# Antibody substitutions against a gammaproteobacterial outer membrane protein

The target was an outer membrane protein beta-barrel domain-containing protein from Gammaproteobacteria.

Target sequence: MFIGLTSEDRRESGLALGIEYEYRLNRSFGIGVLAEHTFGDVDTTVYAMPFAYHSGRWKAYVGPGIEDGDLGNESLWRVGAEYAFEVGRWEVSPQLDIDFIDGDTALVLGVTIGKGF

Starting antibody Fv, numbered sequentially along each chain: VH: QVQLQESGPGLVKPSETLSLTCTVSGGSISGYYWSWIRQPPGKGLEWIGYIDKKGITIYNPSLKSRVTISVDTAKNQFSLNLNSVTAADTAVYYCARLVDPYYSDYEDDYDEVVWGQGTPVTVSS VL: DIVMTQSPLSLPVTPGEPASMSCRSSQSLGVGFDPDFLDWYLQKPGQSPQLLIYLASNRASGVSDRFSGSGSGTNFTLKISRVEAEDVGVYYCMQSFSLPITFGPGTKVDIK

This is the structural model for those sequences.
Amino acid sequence: MFIGLTSEDRRESGLALGIEYEYRLNRSFGIGVLAEHTFGDVDTTVYAMPFAYHSGRWKAYVGPGIEDGDLGNESLWRVGAEYAFEVGRWEVSPQLDIDFIDGDTALVLGVTIGKGF
Amino acid sequence: QVQLQESGPGLVKPSETLSLTCTVSGGSISGYYWSWIRQPPGKGLEWIGYIDKKGITIYNPSLKSRVTISVDTAKNQFSLNLNSVTAADTAVYYCARLVDPYYSDYEDDYDEVVWGQGTPVTVSS
Amino acid sequence: DIVMTQSPLSLPVTPGEPASMSCRSSQSLGVGFDPDFLDWYLQKPGQSPQLLIYLASNRASGVSDRFSGSGSGTNFTLKISRVEAEDVGVYYCMQSFSLPITFGPGTKVDIK
């Protein structure tokens, strides 16, 4: 589960919530899918399929996506990184993303939270 | 300090389900990665699958349709079920705490590798 | 699946002399700045496997400094500087770079 803030083109920002899943190809690489919705004036949904590189607890990724909003769909590219912390049975991963949307940019800052057994 | 002990029937009839339990003592089962490995008589080692700390299981594709691994945190145990066994499933079965293949702080995790004693299982009518 | 091979499959040794064995993988076991995800195990007769070397070259706790590991990518070597009678058993390499985890066929070390 993802919780964060999206700032698009420095003019609009909002709370973002999302879900993501990653299929690991090996220790180093994975490919994921995600859906994130940013509320408020932004009011958009981003779907992306990032390719990830893992080293230790670091994860860096890049991948294509789409932004679905009031005026229809626009293509995007997401580049980002996260670091995984373990807190008890919880995994908390702060992350930073930059979305490139047809000449504009959006900055996404947040955390992904998971629970272990 | 941490010890693993396999338990279960040593003889299973063909087409039935092999059920094994690994009991963890001297430590908690939570927060670790738990594997089952087997070794047919006179042969090498075959990884069966694992369960991660989130409860997600991954199985060897050669066995995927027949295997289930589960954890019981209240009993500090994890289990293996292998359906529809044949003579080819005769082996010594080991449980182990191995390093997470996808999520490891390289140096520290290898001190926590532990194997059980192994339990022989024969599939015979 | 990553296929692991070992050579020789049988290694007769004389106590006091050095011994060497190799392990090859069908794919590189490390990328970028990461170590190679290759471990060595010894299975003494009638016992469970025990970890000797992890990440190609690091000795596990309690393992004699007579054992050393080396290599990278797809080629790895385990060396014993002076073989002792207690070193008898089957040595397995194991990769944990990609699931399923796979083992080599083993090198059986016996006294001549």

All structures and binding effects described here were computed, not measured.

## Heavy-chain Y102N and light-chain D34Y

Heavy-chain Tyr102, in CDR-H3, lay against target Arg24, Asn26 and Arg27, while light-chain Asp34, in CDR-L1, hydrogen-bonded to target Ser55. Replacing both was predicted to impair binding severely. The variant could not be docked reliably, though losing a broad ring and a small polar contact together was a plausible cause.

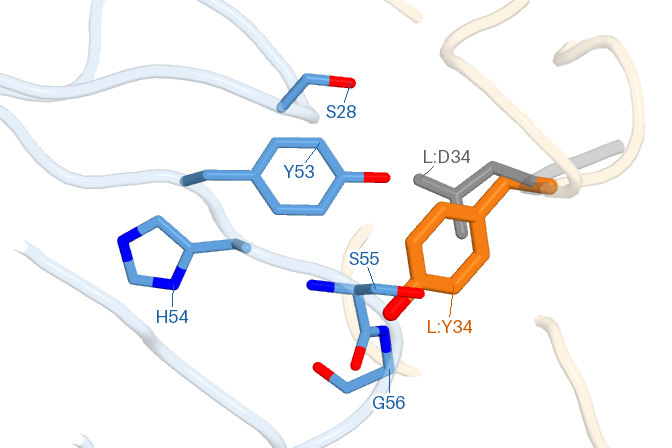
Light-chain D34Y overlaid on the earlier pose near Ser28 and Tyr53 to Gly56, with the old side chain gray, the new one orange and target residues blue. Throughout, dashed lines are the polar contacts of just the one model drawn; the text goes by what most predictions agree on, which may be fewer bonds.

## Heavy-chain D100I and P101Q

Both original CDR-H3 residues made backbone hydrogen bonds to target Arg27. The variant ranked lower than the starting design. Its placement was uncertain, but the new side chains may have altered the loop's shape.

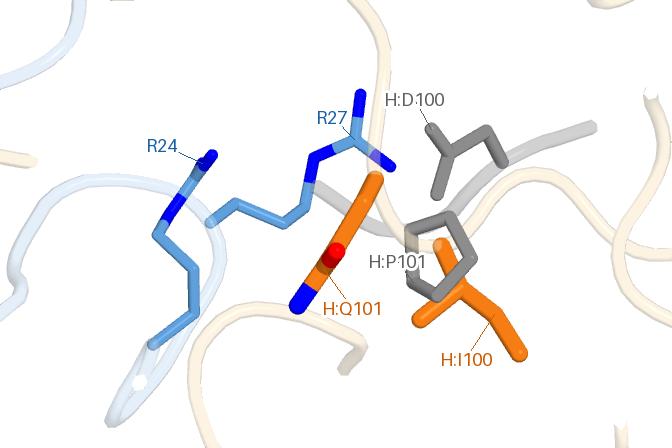
Heavy-chain D100I and P101Q with target Arg24 and Arg27.

## Heavy-chain G31R and light-chain G32R

These CDR1 glycines only grazed the target, the heavy-chain one at Phe117 and the light-chain one at Tyr53. With arginines in their place, computed binding went down sharply. No dependable pose emerged; added bulk, positive charge or lost backbone freedom could each have contributed.

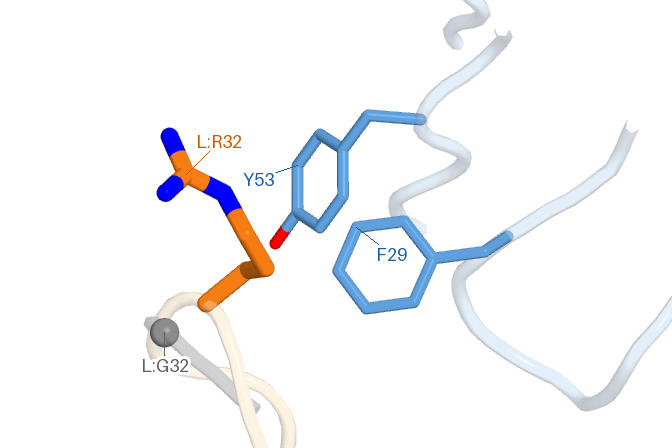
Light-chain G32R overlaid on the earlier pose near target Phe29 and Tyr53.

## Heavy-chain D52G, Y103W and Y106F

Asp52 brushed target Phe117, Tyr103 brushed target Ala84 and Glu91, and Tyr106 hydrogen-bonded to the backbone of target Gly56. The calculation disfavored the combination. The pose was unresolved, although phenylalanine lacks the hydroxyl that probably made the Gly56 bond.

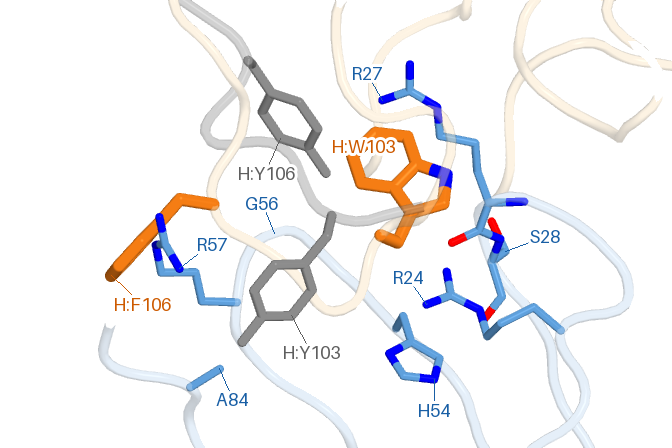
Heavy-chain Y103W and Y106F overlaid on the earlier pose, with target residues including Arg27, Gly56 and Ala84.

## Heavy-chain G31Y, Y103W and D105P

Gly31 and Tyr103 made only glancing contacts, whereas Asp105 formed a salt bridge with target Arg57. This variant also ranked lower. Its geometry was unclear, but proline could not have supplied the charge for that bridge.

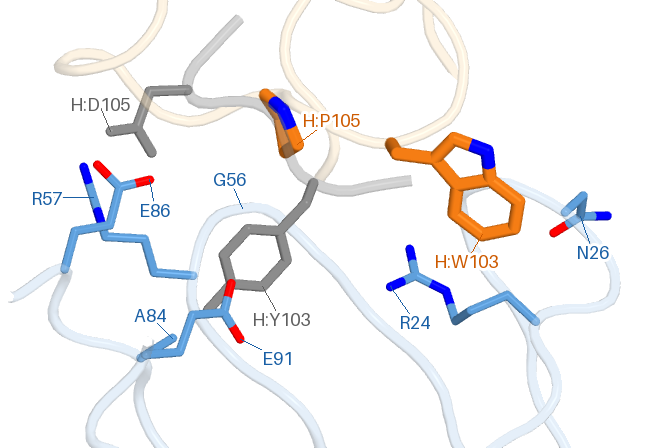
Heavy-chain Y103W and D105P with target residues including Arg57, Glu86 and Glu91.

## Heavy-chain S30T and light-chain F97A

Heavy-chain Ser30 scarcely reached target Phe117. Light-chain Phe97, in CDR-L3, covered target Asn26, Arg27 and Ser28 and paired its backbone with that of Arg27. The substitutions were predicted to impair binding. With no trustworthy pose, removal of the ring was a likely but unproven explanation.

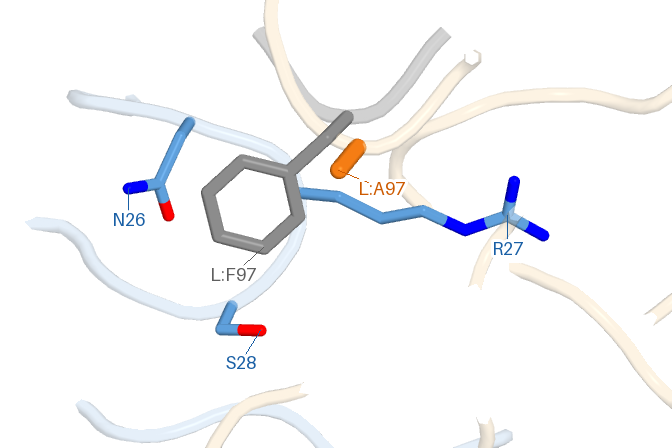
Light-chain F97A with target Asn26, Arg27 and Ser28.

## Heavy-chain G55S and D100L

Gly55, in CDR-H2, skimmed target Phe117, and Asp100 bonded to target Arg27 through its backbone. Computed binding went down, leaving the starting design as the current lead. The model settled on no clear arrangement, so the cause remained open.

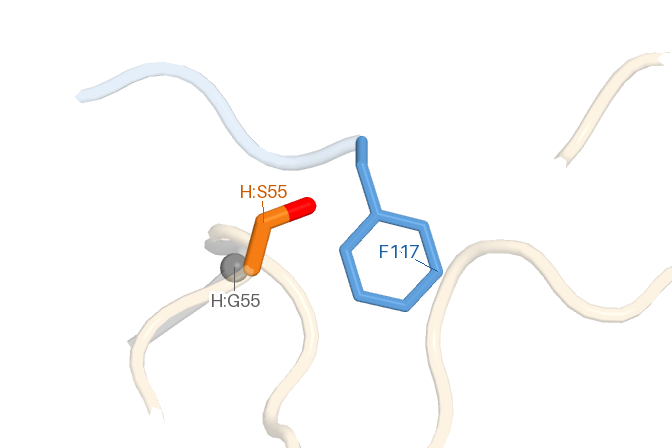
Heavy-chain G55S overlaid on the earlier pose near target Phe117.

## Heavy-chain K53R and S104Y

Lys53, in CDR-H2, formed a salt bridge with target Glu86 and a backbone hydrogen bond with target Phe117. Ser104 only just reached target Arg27 and Gly56. The modelled interface improved, and this variant became the current lead.

Arg53 preserved the lysine's interactions, while Tyr104 spread across target Gly56, Arg57, Ala84, Glu86 and Glu91. Heavy-chain Tyr103 gained a hydrogen bond to Glu86, although Tyr106 lost its bond to Gly56. The ring's wider coverage probably helped, but neither substitution was tested alone.

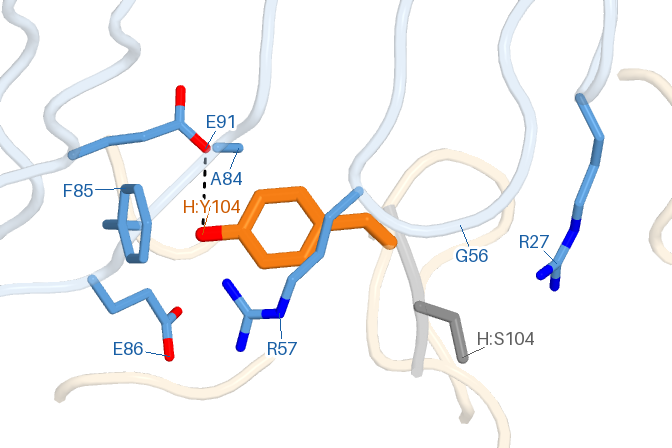
Heavy-chain S104Y with target residues including Gly56, Arg57, Ala84, Glu86 and Glu91.

## Heavy-chain Y102I and light-chain F97W

Both original rings rested on target Asn26 and Arg27, with Tyr102 also reaching Arg24. The variant ranked far lower than the current lead and could not be placed with confidence. This loop may have required particular ring shapes, since both replacements were hydrophobic yet the pair fared poorly.

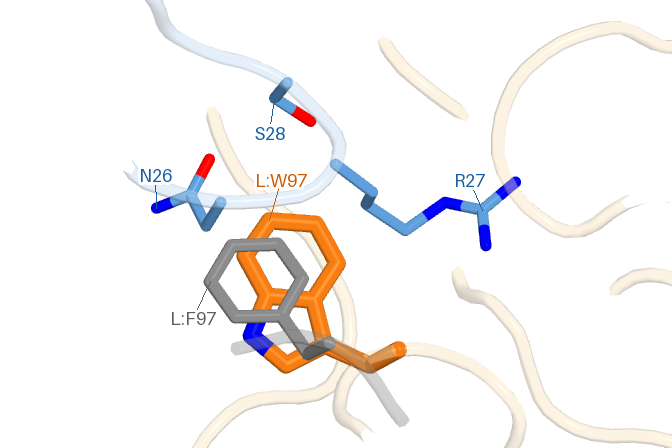
Light-chain F97W with target Asn26, Arg27 and Ser28.

## Heavy-chain G31S and G55S with light-chain D34Q

The heavy-chain glycines lay at the fringe of target Phe117, and light-chain Asp34 hydrogen-bonded to target Ser55. The calculation disfavored these substitutions. An ill-defined pose left no way to apportion the loss.

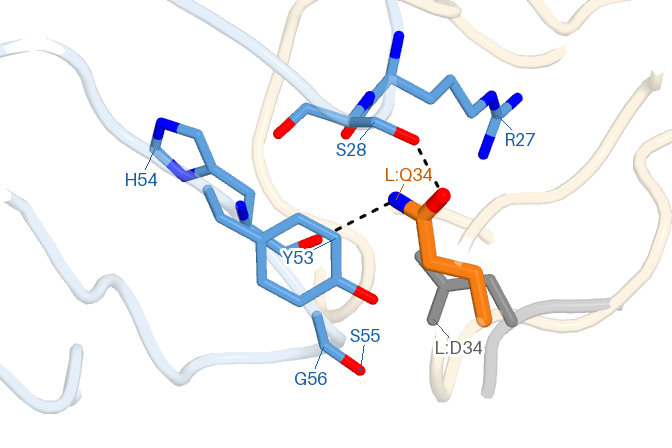
Light-chain D34Q with target Arg27, Ser28 and Tyr53 to Gly56.

## Heavy-chain V99I and Y104N with light-chain D34Q

Heavy-chain Val99 had no persistent target contact, Tyr104 covered the patch around target Arg57 and Glu86, and light-chain Asp34 bonded to target Ser55. The modelled interface deteriorated.

Ile99 only grazed target Arg27, and Asn104 retained just Gly56. Gln34 exchanged Ser55 for hydrogen bonds to target Ser28 and the backbones of Arg27 and His54. These new bonds apparently did not offset the losses, which included heavy-chain Tyr102's packing against Arg27.

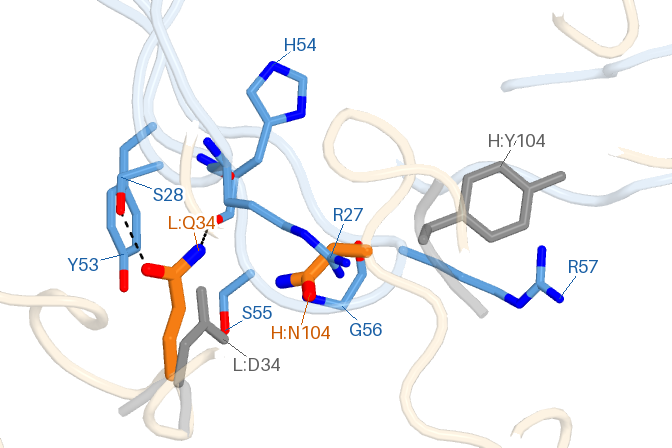
Heavy-chain Y104N and light-chain D34Q with target Arg27, Ser28 and Tyr53 to Arg57.

## Heavy-chain P101L and Y104G

Pro101 made a backbone hydrogen bond to target Arg27, and Tyr104 provided its broad packing. Computed binding was essentially unchanged, and the current lead was kept.

Gly104 gave up nearly all the ring's contacts, but Leu101 kept the backbone bond and added packing against Arg27, while heavy-chain Tyr106 settled against target Gly56. These gains may have compensated, suggesting that Tyr104 was not indispensable.

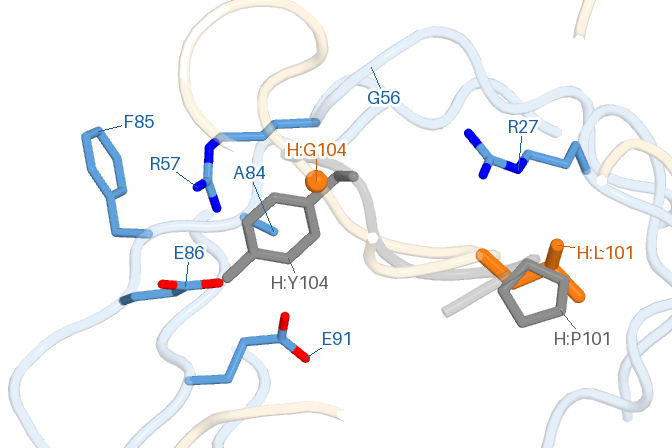
Heavy-chain P101L and Y104G with target residues including Arg27, Gly56, Arg57 and Glu86.

## Light-chain F33D and F97Y

Phe33 made marginal contact with target Tyr53, while Phe97 lay over target Asn26, Arg27 and Ser28. The pair was predicted to improve binding and was carried forward in the current lead.

Asp33 made no lasting contact. Tyr97 kept the packing and backbone bond while adding hydrogen bonds to Asn26 and Ser28. A ring of similar size with a hydroxyl probably suited this polar loop, although F33D may have contributed.

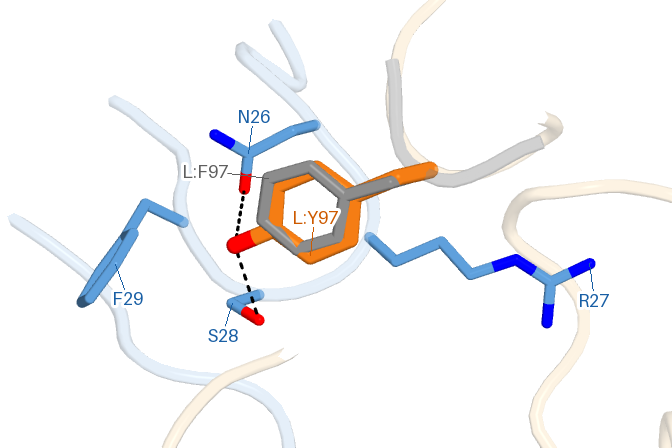
Light-chain F97Y with target Asn26 to Phe29.

## Heavy-chain Y33A, V99P and Y103G

Tyr33, in CDR-H1, had no stable target contact, Val99 brushed target Arg27, and Tyr103 packed against and hydrogen-bonded to target Glu86. The variant ranked higher and became the current lead.

None of the new residues touched the target consistently, and heavy-chain Asp100 lost its bond to Arg27. However, heavy-chain Ser30 and the framework residues Val71 and Thr73 gained packing against target Phe117. Direct contacts at the substituted sites did not explain the result; reshaped loops may have seated the antibody better.

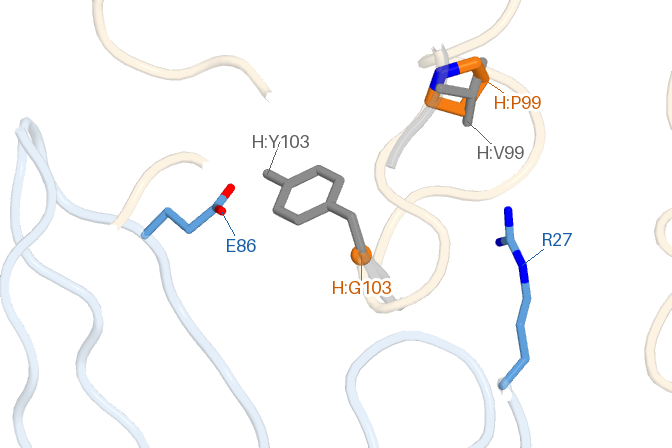
Heavy-chain V99P and Y103G with target Arg27 and Glu86.

## Heavy-chain D105H with light-chain D34Y and S96G

Heavy-chain Asp105 formed a salt bridge with target Arg57 but lay near the like-charged Glu86. Light-chain Asp34 hydrogen-bonded to target Tyr53 and Ser55, and Ser96 to target Arg27. Computed binding went down.

His105 made a hydrogen bond in place of the salt bridge, and Gly96 lost contact. Tyr34 packed widely and bonded to the backbones of target His54 and Gly56, but light-chain Val31 lost its contacts with target Ser28 and Phe29. The larger residue may have displaced a neighbor while the other substitutions weakened the hold on both arginines.

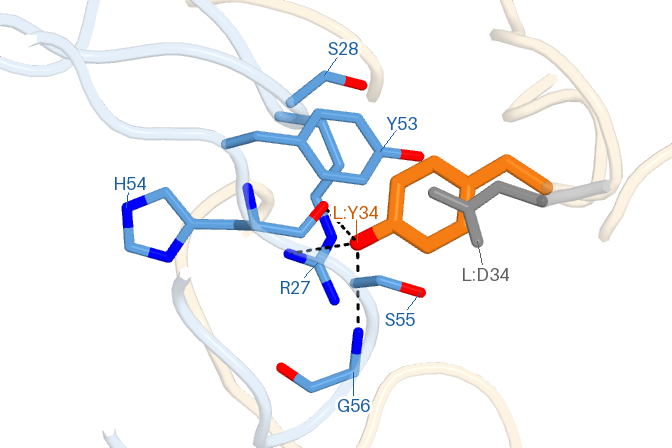
Light-chain D34Y with target Arg27, Ser28 and Tyr53 to Gly56.

## Light-chain D34T and Y97L

Asp34 hydrogen-bonded to target Tyr53 and Ser55, and Tyr97 to target Asn26 and Ser28. The modelled interface deteriorated markedly.

Thr34 no longer engaged the target. Leu97 kept the backbone bond to target Arg27 and some packing, but lost Ser28 and the hydrogen bond to Asn26. Heavy-chain Tyr106 also left target Gly56. Removing polar contacts from both light-chain loops probably loosened the wider interface.

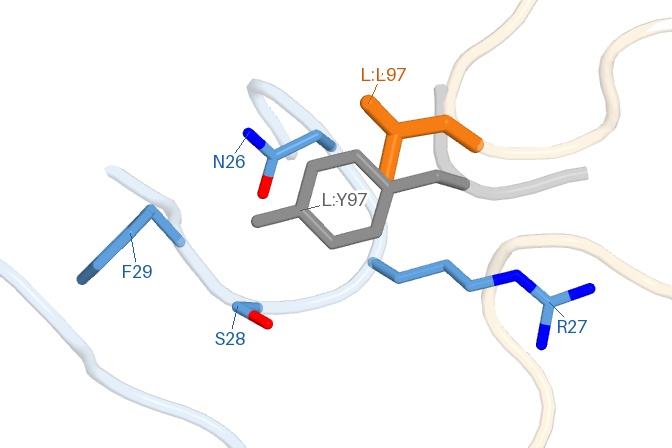
Light-chain Y97L with target Asn26 to Phe29.

## The final design

The best design carried heavy-chain Y33A, K53R, V99P, Y103G and S104Y with light-chain F33D and F97Y. It ranked far higher than the starting design, with moderate confidence in its predicted interface.

Final sequence: VH: QVQLQESGPGLVKPSETLSLTCTVSGGSISGYAWSWIRQPPGKGLEWIGYIDRKGITIYNPSLKSRVTISVDTAKNQFSLNLNSVTAADTAVYYCARLPDPYGYDYEDDYDEVVWGQGTPVTVSS VL: DIVMTQSPLSLPVTPGEPASMSCRSSQSLGVGDDPDFLDWYLQKPGQSPQLLIYLASNRASGVSDRFSGSGSGTNFTLKISRVEAEDVGVYYCMQSYSLPITFGPGTKVDIK

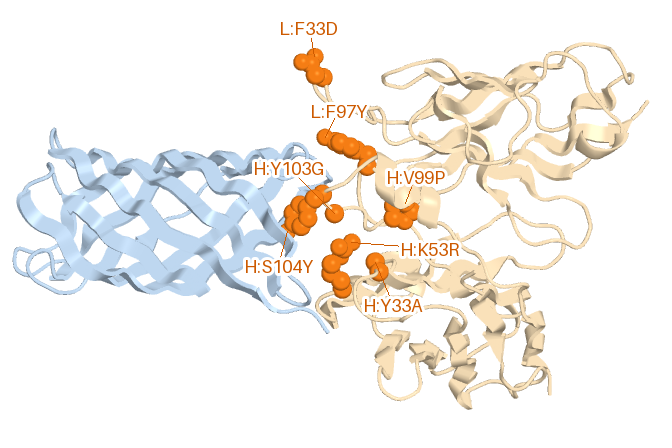
The final complex, with the target pale blue, the antibody pale orange and the side chains that differ from the start as orange spheres.

## What the predictions favored

Most of the interface centered on target Arg24 to Ser28, especially Arg27. Here the predictions favored tyrosines at heavy-chain 102 and light-chain 97, supported by hydrogen bonds from light-chain Ser96 and Ser98 and the backbone of heavy-chain 101.

Elsewhere, the favored designs matched charges: heavy-chain Arg53 with target Glu86, Lys54 with Glu91, and Asp105 with Arg57. Heavy-chain Tyr104 offered broad but replaceable packing, and Tyr106 bonded to target Gly56. Light-chain Asp34 supplied a short acidic side chain for target Tyr53 and Ser55, while heavy-chain Ser30, Val71 and Thr73 gave modest-sized side chains to pack against target Phe117.

The predictions argued against replacing light-chain Asp34 or heavy-chain Asp100, Tyr102 and Asp105, enlarging heavy-chain Gly31 or Gly55, and putting alanine, leucine or tryptophan at light-chain 97. Because substitutions were always tested in groups, these preferences remain inferences.